A phenylalanine stood out from the helical face of ClpS, the ATP-dependent Clp protease adapter protein of Clostridium acetobutylicum, against which a series of nanobody variants was compared. All structures and effects on binding were a prediction model's estimates, presumably reasonable but never measured.

Target sequence: MSLKTSFDENIKQKHKIEKPKMYKVILHNDDYTTMEFVIEILINVFNKVPANAVKITFDVHKNGIGIAGVYPYDIAATKINEVKKLAYKNGYPLKLTMGEV

Starting nanobody: EVQLLESGGGEVQPGGSLRLSCAASGFTIEDALTSWYRQAPGKQREWVSTILTEDDIAYAESVKGRFTISRDNAKNTLYLQMSSLRAEDTAVYYCARIDFRRLDDGRVIVRLVWGQGTLVTVKP

In the starting model, binder Leu33 in CDR1 and Thr50 and Leu52 in CDR2 surrounded that phenylalanine, target Phe58, while CDR3 lay along the target helix carrying Glu36, Ile39, Glu40, Ile43 and Asn44. Each variant was made from, and compared with, the best design so far, called the baseline. All mutations were in the binder.

The first variant changed Val108 to Asn in CDR3, where valine rested on target Ile43 and made a backbone hydrogen bond to Asn44. It scored below the baseline. Asparagine kept both contacts and added a hydrogen bond to Asn44, which perhaps did not repay the cost of placing an amide against nonpolar Ile43.

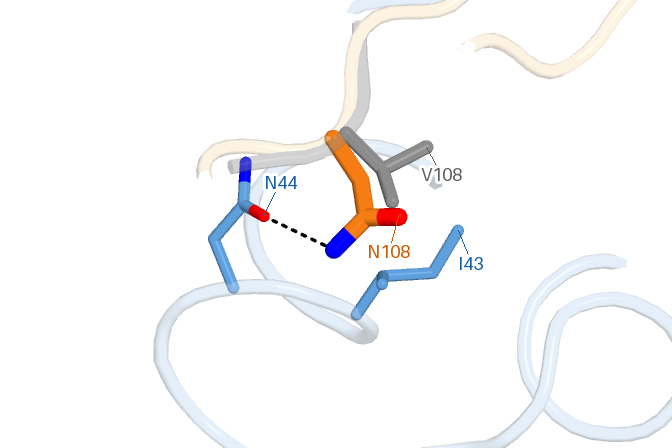
Val108 to Asn beside target Ile43 and Asn44, with the old side chain gray, the new one orange and target residues blue. Dashes in these pictures mark polar contacts in a single prediction; only those that persist from model to model count as bonds in the text.

Val108 to Ile, at the same site, was paired with Ile109 to Arg, where isoleucine grazed target Glu40. The prediction was essentially unchanged. Ile108 preserved valine's contacts, and binder Arg109 and Arg45 formed salt bridges with target Glu40 and Glu36, respectively. Exposed ion pairs compete with water, which may explain the lack of benefit.

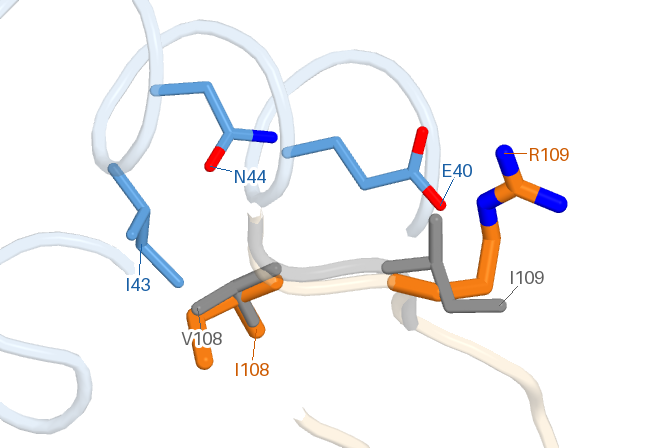
Val108 to Ile and Ile109 to Arg, with target Glu40, Ile43 and Asn44.

Leu33 to Tyr, Phe100 to Glu and Val110 to Arg came together. On the target, Leu33 had touched Val54 and Phe58; Phe100 had covered Ile39, Ile43 and Pro50; and Val110 had met Glu36, Ile39 and Glu40. This variant was a poorer predicted binder. It docked differently, with Tyr33 and Glu100 near target Met35 and Arg110 against His61. Charging two nonpolar CDR3 positions plausibly disfavored the original pose, though no mutation was isolated.

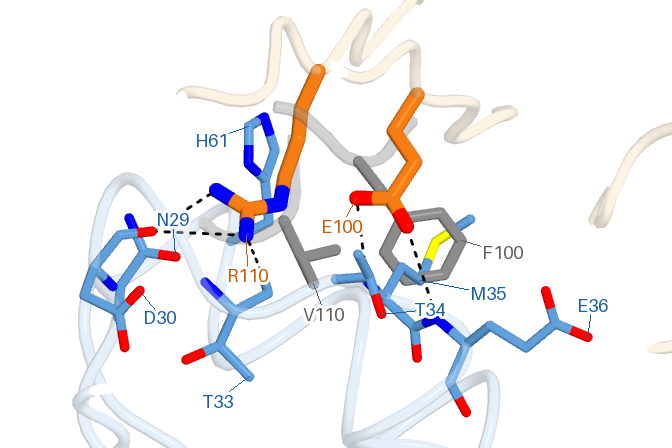
Val110 to Arg and Phe100 to Glu near target Asp30, Thr33, Met35 and His61, with the old binder laid onto the new pose.

Thr50 to Trp altered a contact with target Phe58, and Ile109 to Met a marginal one with Glu40. The pair came out behind in the prediction. Trp50 reached target Lys55 as well as Phe58, but the pose shifted and binder Asp56 lost its salt bridges. The indole may have been too bulky for the original fit.

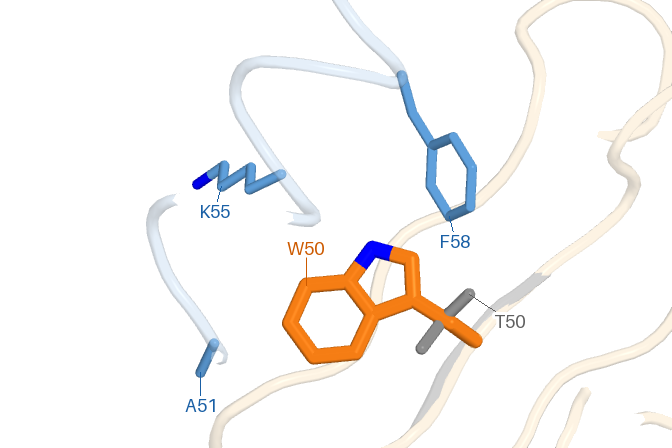
Thr50 to Trp with target Ala51, Lys55 and Phe58, the old binder superimposed on the new pose.

Asp56 to Glu was combined with Leu112 to Phe. The CDR2 aspartate had bridged to target Lys55 and Lys62, and the CDR3 leucine had leaned on Glu36. The result scored below the baseline. Phe112 additionally met target Ile39, but Glu56 only brushed Lys55, and binder Thr50 left target Phe58 as the pose moved. Either larger side chain could have been responsible.

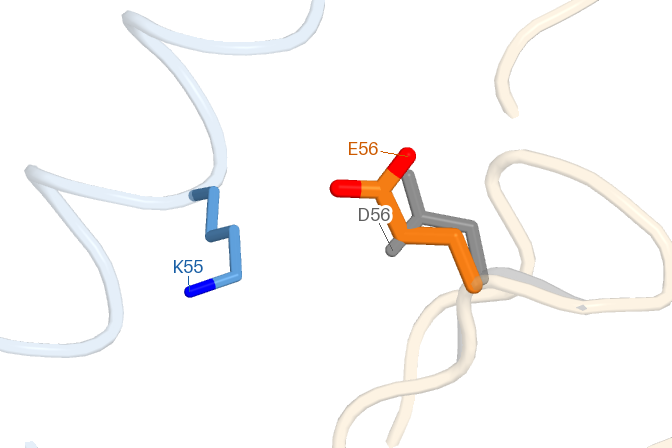
Asp56 to Glu near target Lys55, with the old binder overlaid on the new pose.

Val108 to Leu again varied the residue facing target Ile43 and Asn44. It scored level with the baseline. Leucine retained the packing and backbone hydrogen bond, suggesting that extra nonpolar bulk was tolerated but unnecessary.

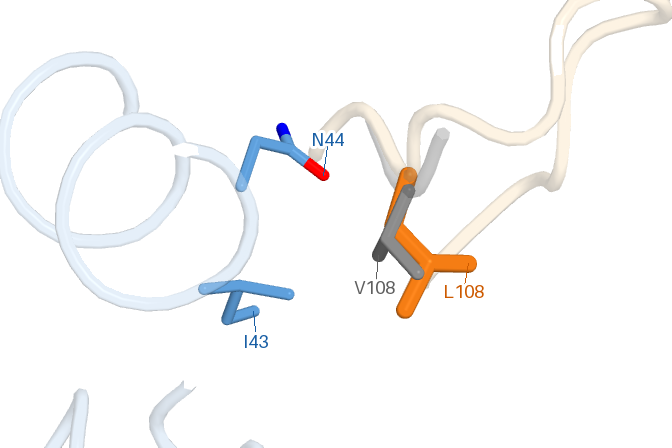
Val108 to Leu against target Ile43 and Asn44.

Ile57 to Glu, Arg107 to Gln and Ile109 to Asp replaced residues that skimmed target Lys62, Asn44 and Glu40, respectively. Predicted binding hardly moved. Gln107 settled on Asn44, while Asp109 brought a like charge near Glu40, whose backbone hydrogen bond with binder Val110 disappeared. A new one between binder Tyr59 and target His61 may have compensated.

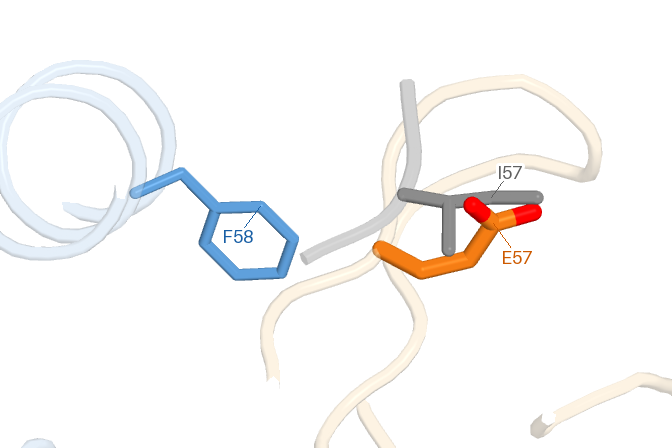
Ile57 to Glu near target Phe58.

Still on the starting design, Ile57 to Thr and Ile109 to Arg altered the light contacts with target Lys62 and Glu40. This variant came out slightly ahead in the prediction and became the baseline. Both new residues stayed at the fringe of the interface, so the contacts did not explain the gain.

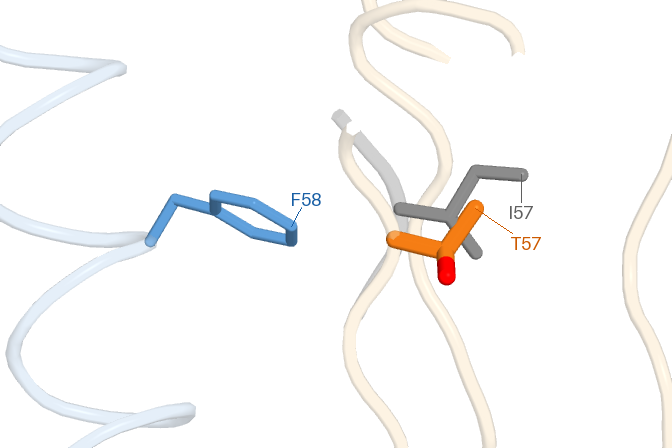
Ile57 to Thr near target Phe58.

Next came Asp56 to Asn with Arg107 to Thr. Asp56 had paired with target Lys55 and Lys62 and touched Phe58, while Arg107 lay on Asn44. The variant was a better predicted binder, and both mutations were kept. Asn56 stayed on Phe58 and hydrogen-bonded to Lys62, as did the backbone of binder Thr57; Thr107 scarcely reached Asn44. Neutral hydrogen bonds apparently could replace the salt bridges, though either mutation might have supplied the gain.

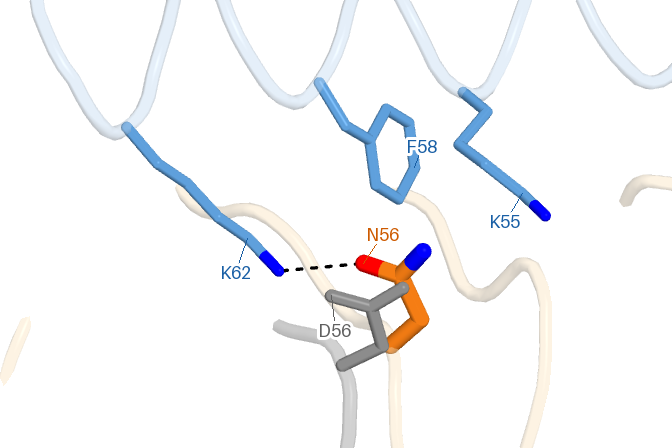
Asp56 to Asn among target Lys55, Phe58 and Lys62.

Glu54 to Asp, Ala58 to Leu and Val108 to Ile followed. Binder Glu54 had no stable partner, Ala58 touched target Phe58, and Val108 still met Ile43 and Asn44. Scoring slightly above the baseline, the variant replaced it. In a shifted pose, Leu58 spanned target Lys55 and Phe58, and the binder's framework Trp47 joined it on the ring. Asp54 remained free and Ile108 matched valine's contacts, so fuller packing around Phe58 was a possible cause.

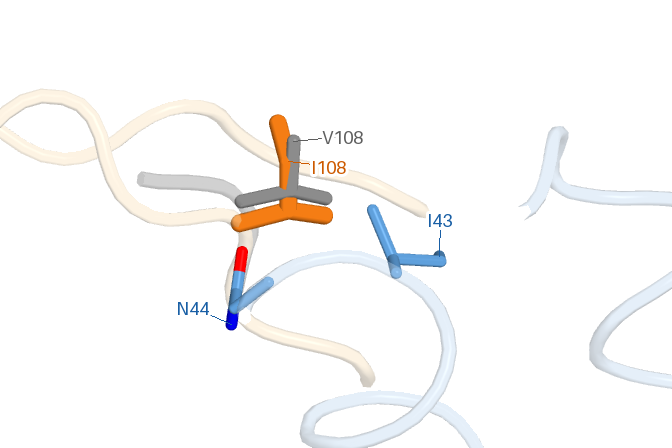
Val108 to Ile beside target Ile43 and Asn44.

Leu33 to Ile changed only the CDR1 residue that now lay on target Pro50 and Ala51. It came out ahead in the prediction and was carried forward. Isoleucine covered target Ala51 and Val54, and binder Arg111 gained a salt bridge to target Glu40. Branching nearer the backbone probably suited this patch of small nonpolar side chains.

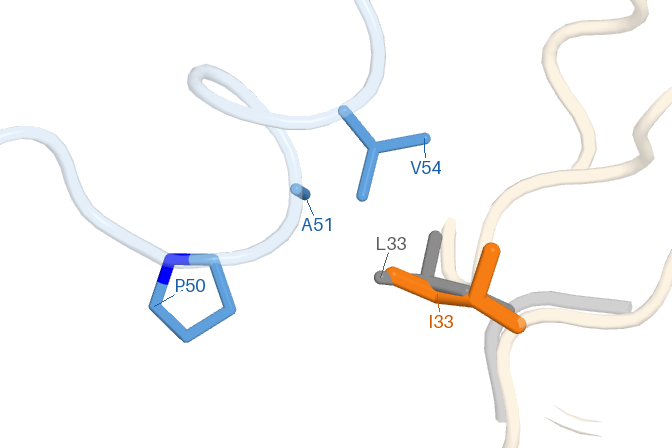
Leu33 to Ile with target Pro50, Ala51 and Val54.

Leu52 to Lys, Thr107 to Trp and Val110 to Tyr were made together. Leu52 had touched target Val54 and Thr107 target Asn44, while Val110 sat among Glu36, Ile39 and Glu40, bonding to the last through its backbone. The variant scored far below the baseline, and its pose was too uncertain to assign contacts. Crowding in CDR3 or a charge beside Val54 might have disrupted the fit.

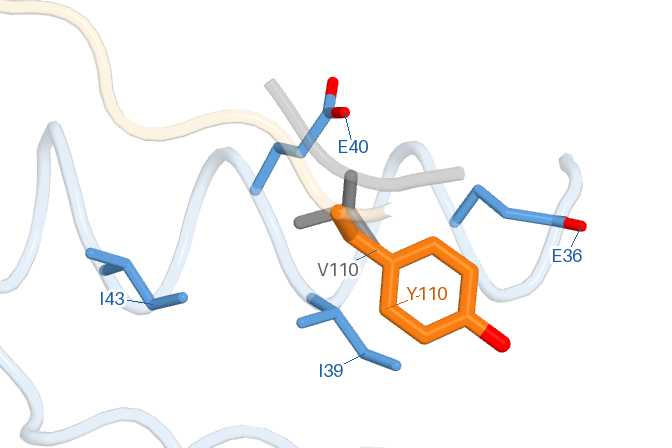
Val110 to Tyr with target Glu36, Ile39, Glu40 and Ile43.

Ile108 to Thr put a hydroxyl on the residue contacting target Ile43 and Asn44. The prediction stayed about the same. Both contacts survived, although binder Arg111 lost its salt bridge. Unlike asparagine, threonine retains a methyl group, which may have sufficed against Ile43.

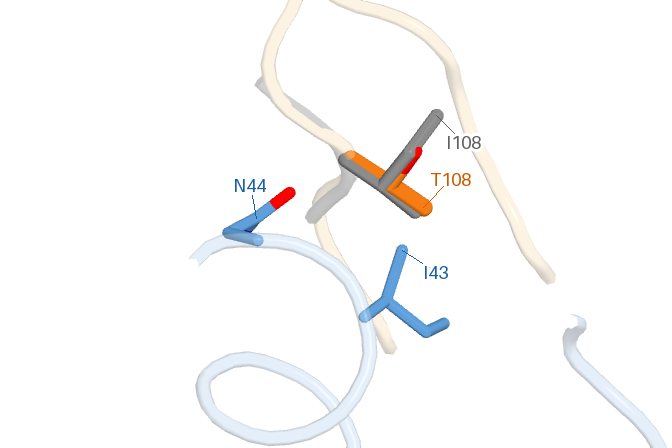
Ile108 to Thr beside target Ile43 and Asn44.

Ile108 to Thr then reappeared with Ile33 to Val, at the contact with target Ala51 and Val54, and Arg109 to Lys, at the edge of Glu40. This combination was a poorer predicted binder. Lys109 formed a salt bridge with Glu40, but Val33 no longer reached Ala51, and binder Leu52 and Leu58 also lost contacts. As Thr108 alone had been neutral, shortening residue 33 was a plausible but unproven cause.

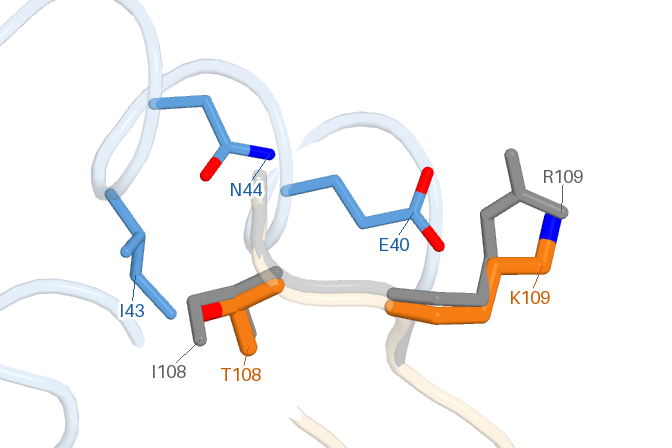
Ile108 to Thr and Arg109 to Lys, with target Glu40, Ile43 and Asn44.

Asn56 to Asp and Asp104 to Pro, at positions then lacking steady contacts, accompanied Thr107 to Ile, which faced target Asn44. The variant scored on a par with the baseline. Ile107 stayed on Asn44, and binder Asp56 and Asp54 both paired with target Lys55, but Arg111 parted from target Glu40. These changes may have cancelled.

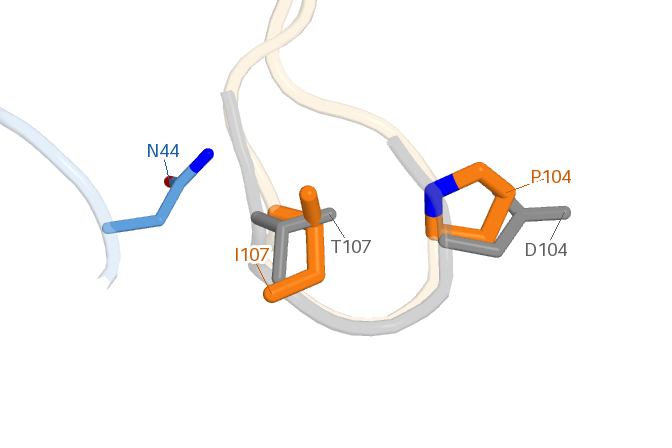
Thr107 to Ile and Asp104 to Pro, with target Asn44.

Glu30 to Gly, Leu58 to Ile and Thr107 to Arg were also combined. Glu30 had no lasting partner, Leu58 covered target Lys55 and Phe58, and Thr107 met Asn44. No clear difference was predicted. Ile58 held only Phe58 and Arg107 kept Asn44, while binder Leu52 moved from target Val54 to Lys55, perhaps filling in for Leu58.

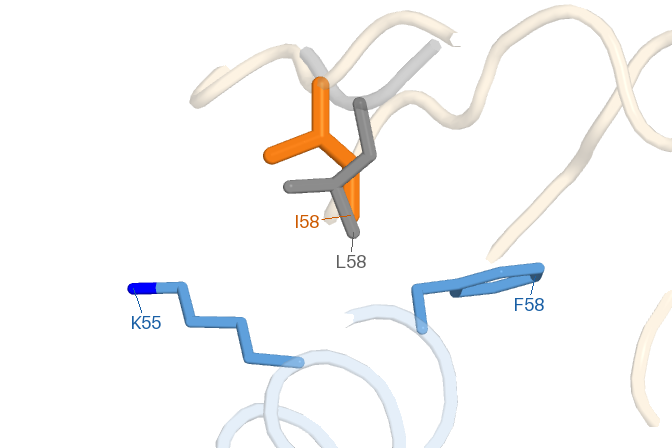
Leu58 to Ile against target Lys55 and Phe58.

The best design was therefore the baseline set by Leu33 to Ile, a far better predicted binder than the start, with a confidently modelled interface. It also carried Glu54 to Asp, Asn in place of Asp56, Ile57 to Thr, Ala58 to Leu, Arg107 to Thr, Val108 to Ile and Ile109 to Arg.

Final nanobody: EVQLLESGGGEVQPGGSLRLSCAASGFTIEDAITSWYRQAPGKQREWVSTILTDDNTLYAESVKGRFTISRDNAKNTLYLQMSSLRAEDTAVYYCARIDFRRLDDGTIRVRLVWGQGTLVTVKP

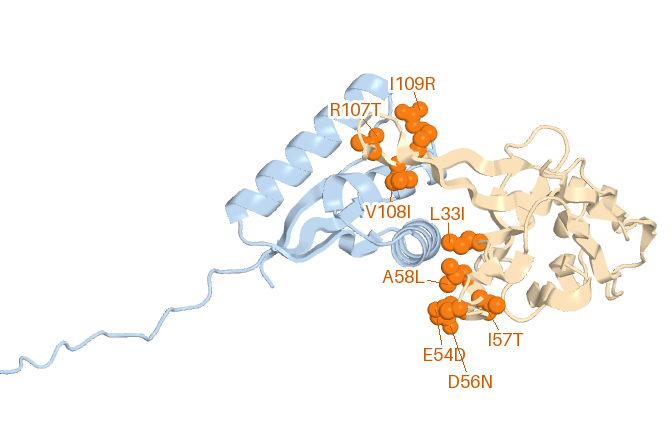
The final complex, with the target pale blue, the binder pale orange and side chains that differ from the start as orange spheres.

Overall, the predictions favored closely fitted nonpolar side chains on the ClpS helices. On one side, binder Ile33 covered target Ala51 and Val54, helped at Val54 by binder Leu52 and Ile98, while Trp47 and a leucine or isoleucine at binder position 58 met target Phe58. On the other, binder Phe100 lay on target Ile43 and Pro50, and binder positions 108 and 110 combined packing with backbone hydrogen bonds to target Asn44 and Glu40. Position 108 accepted Val, Ile, Leu or Thr but fared worse with Asn, and position 56 accepted Asn or Asp. Additional salt bridges brought no reliable predicted gain. The predictions disfavored combinations that put charges or large rings at binder positions 33, 50, 52, 100 and 110, as well as the joint enlargement of 56 and 112.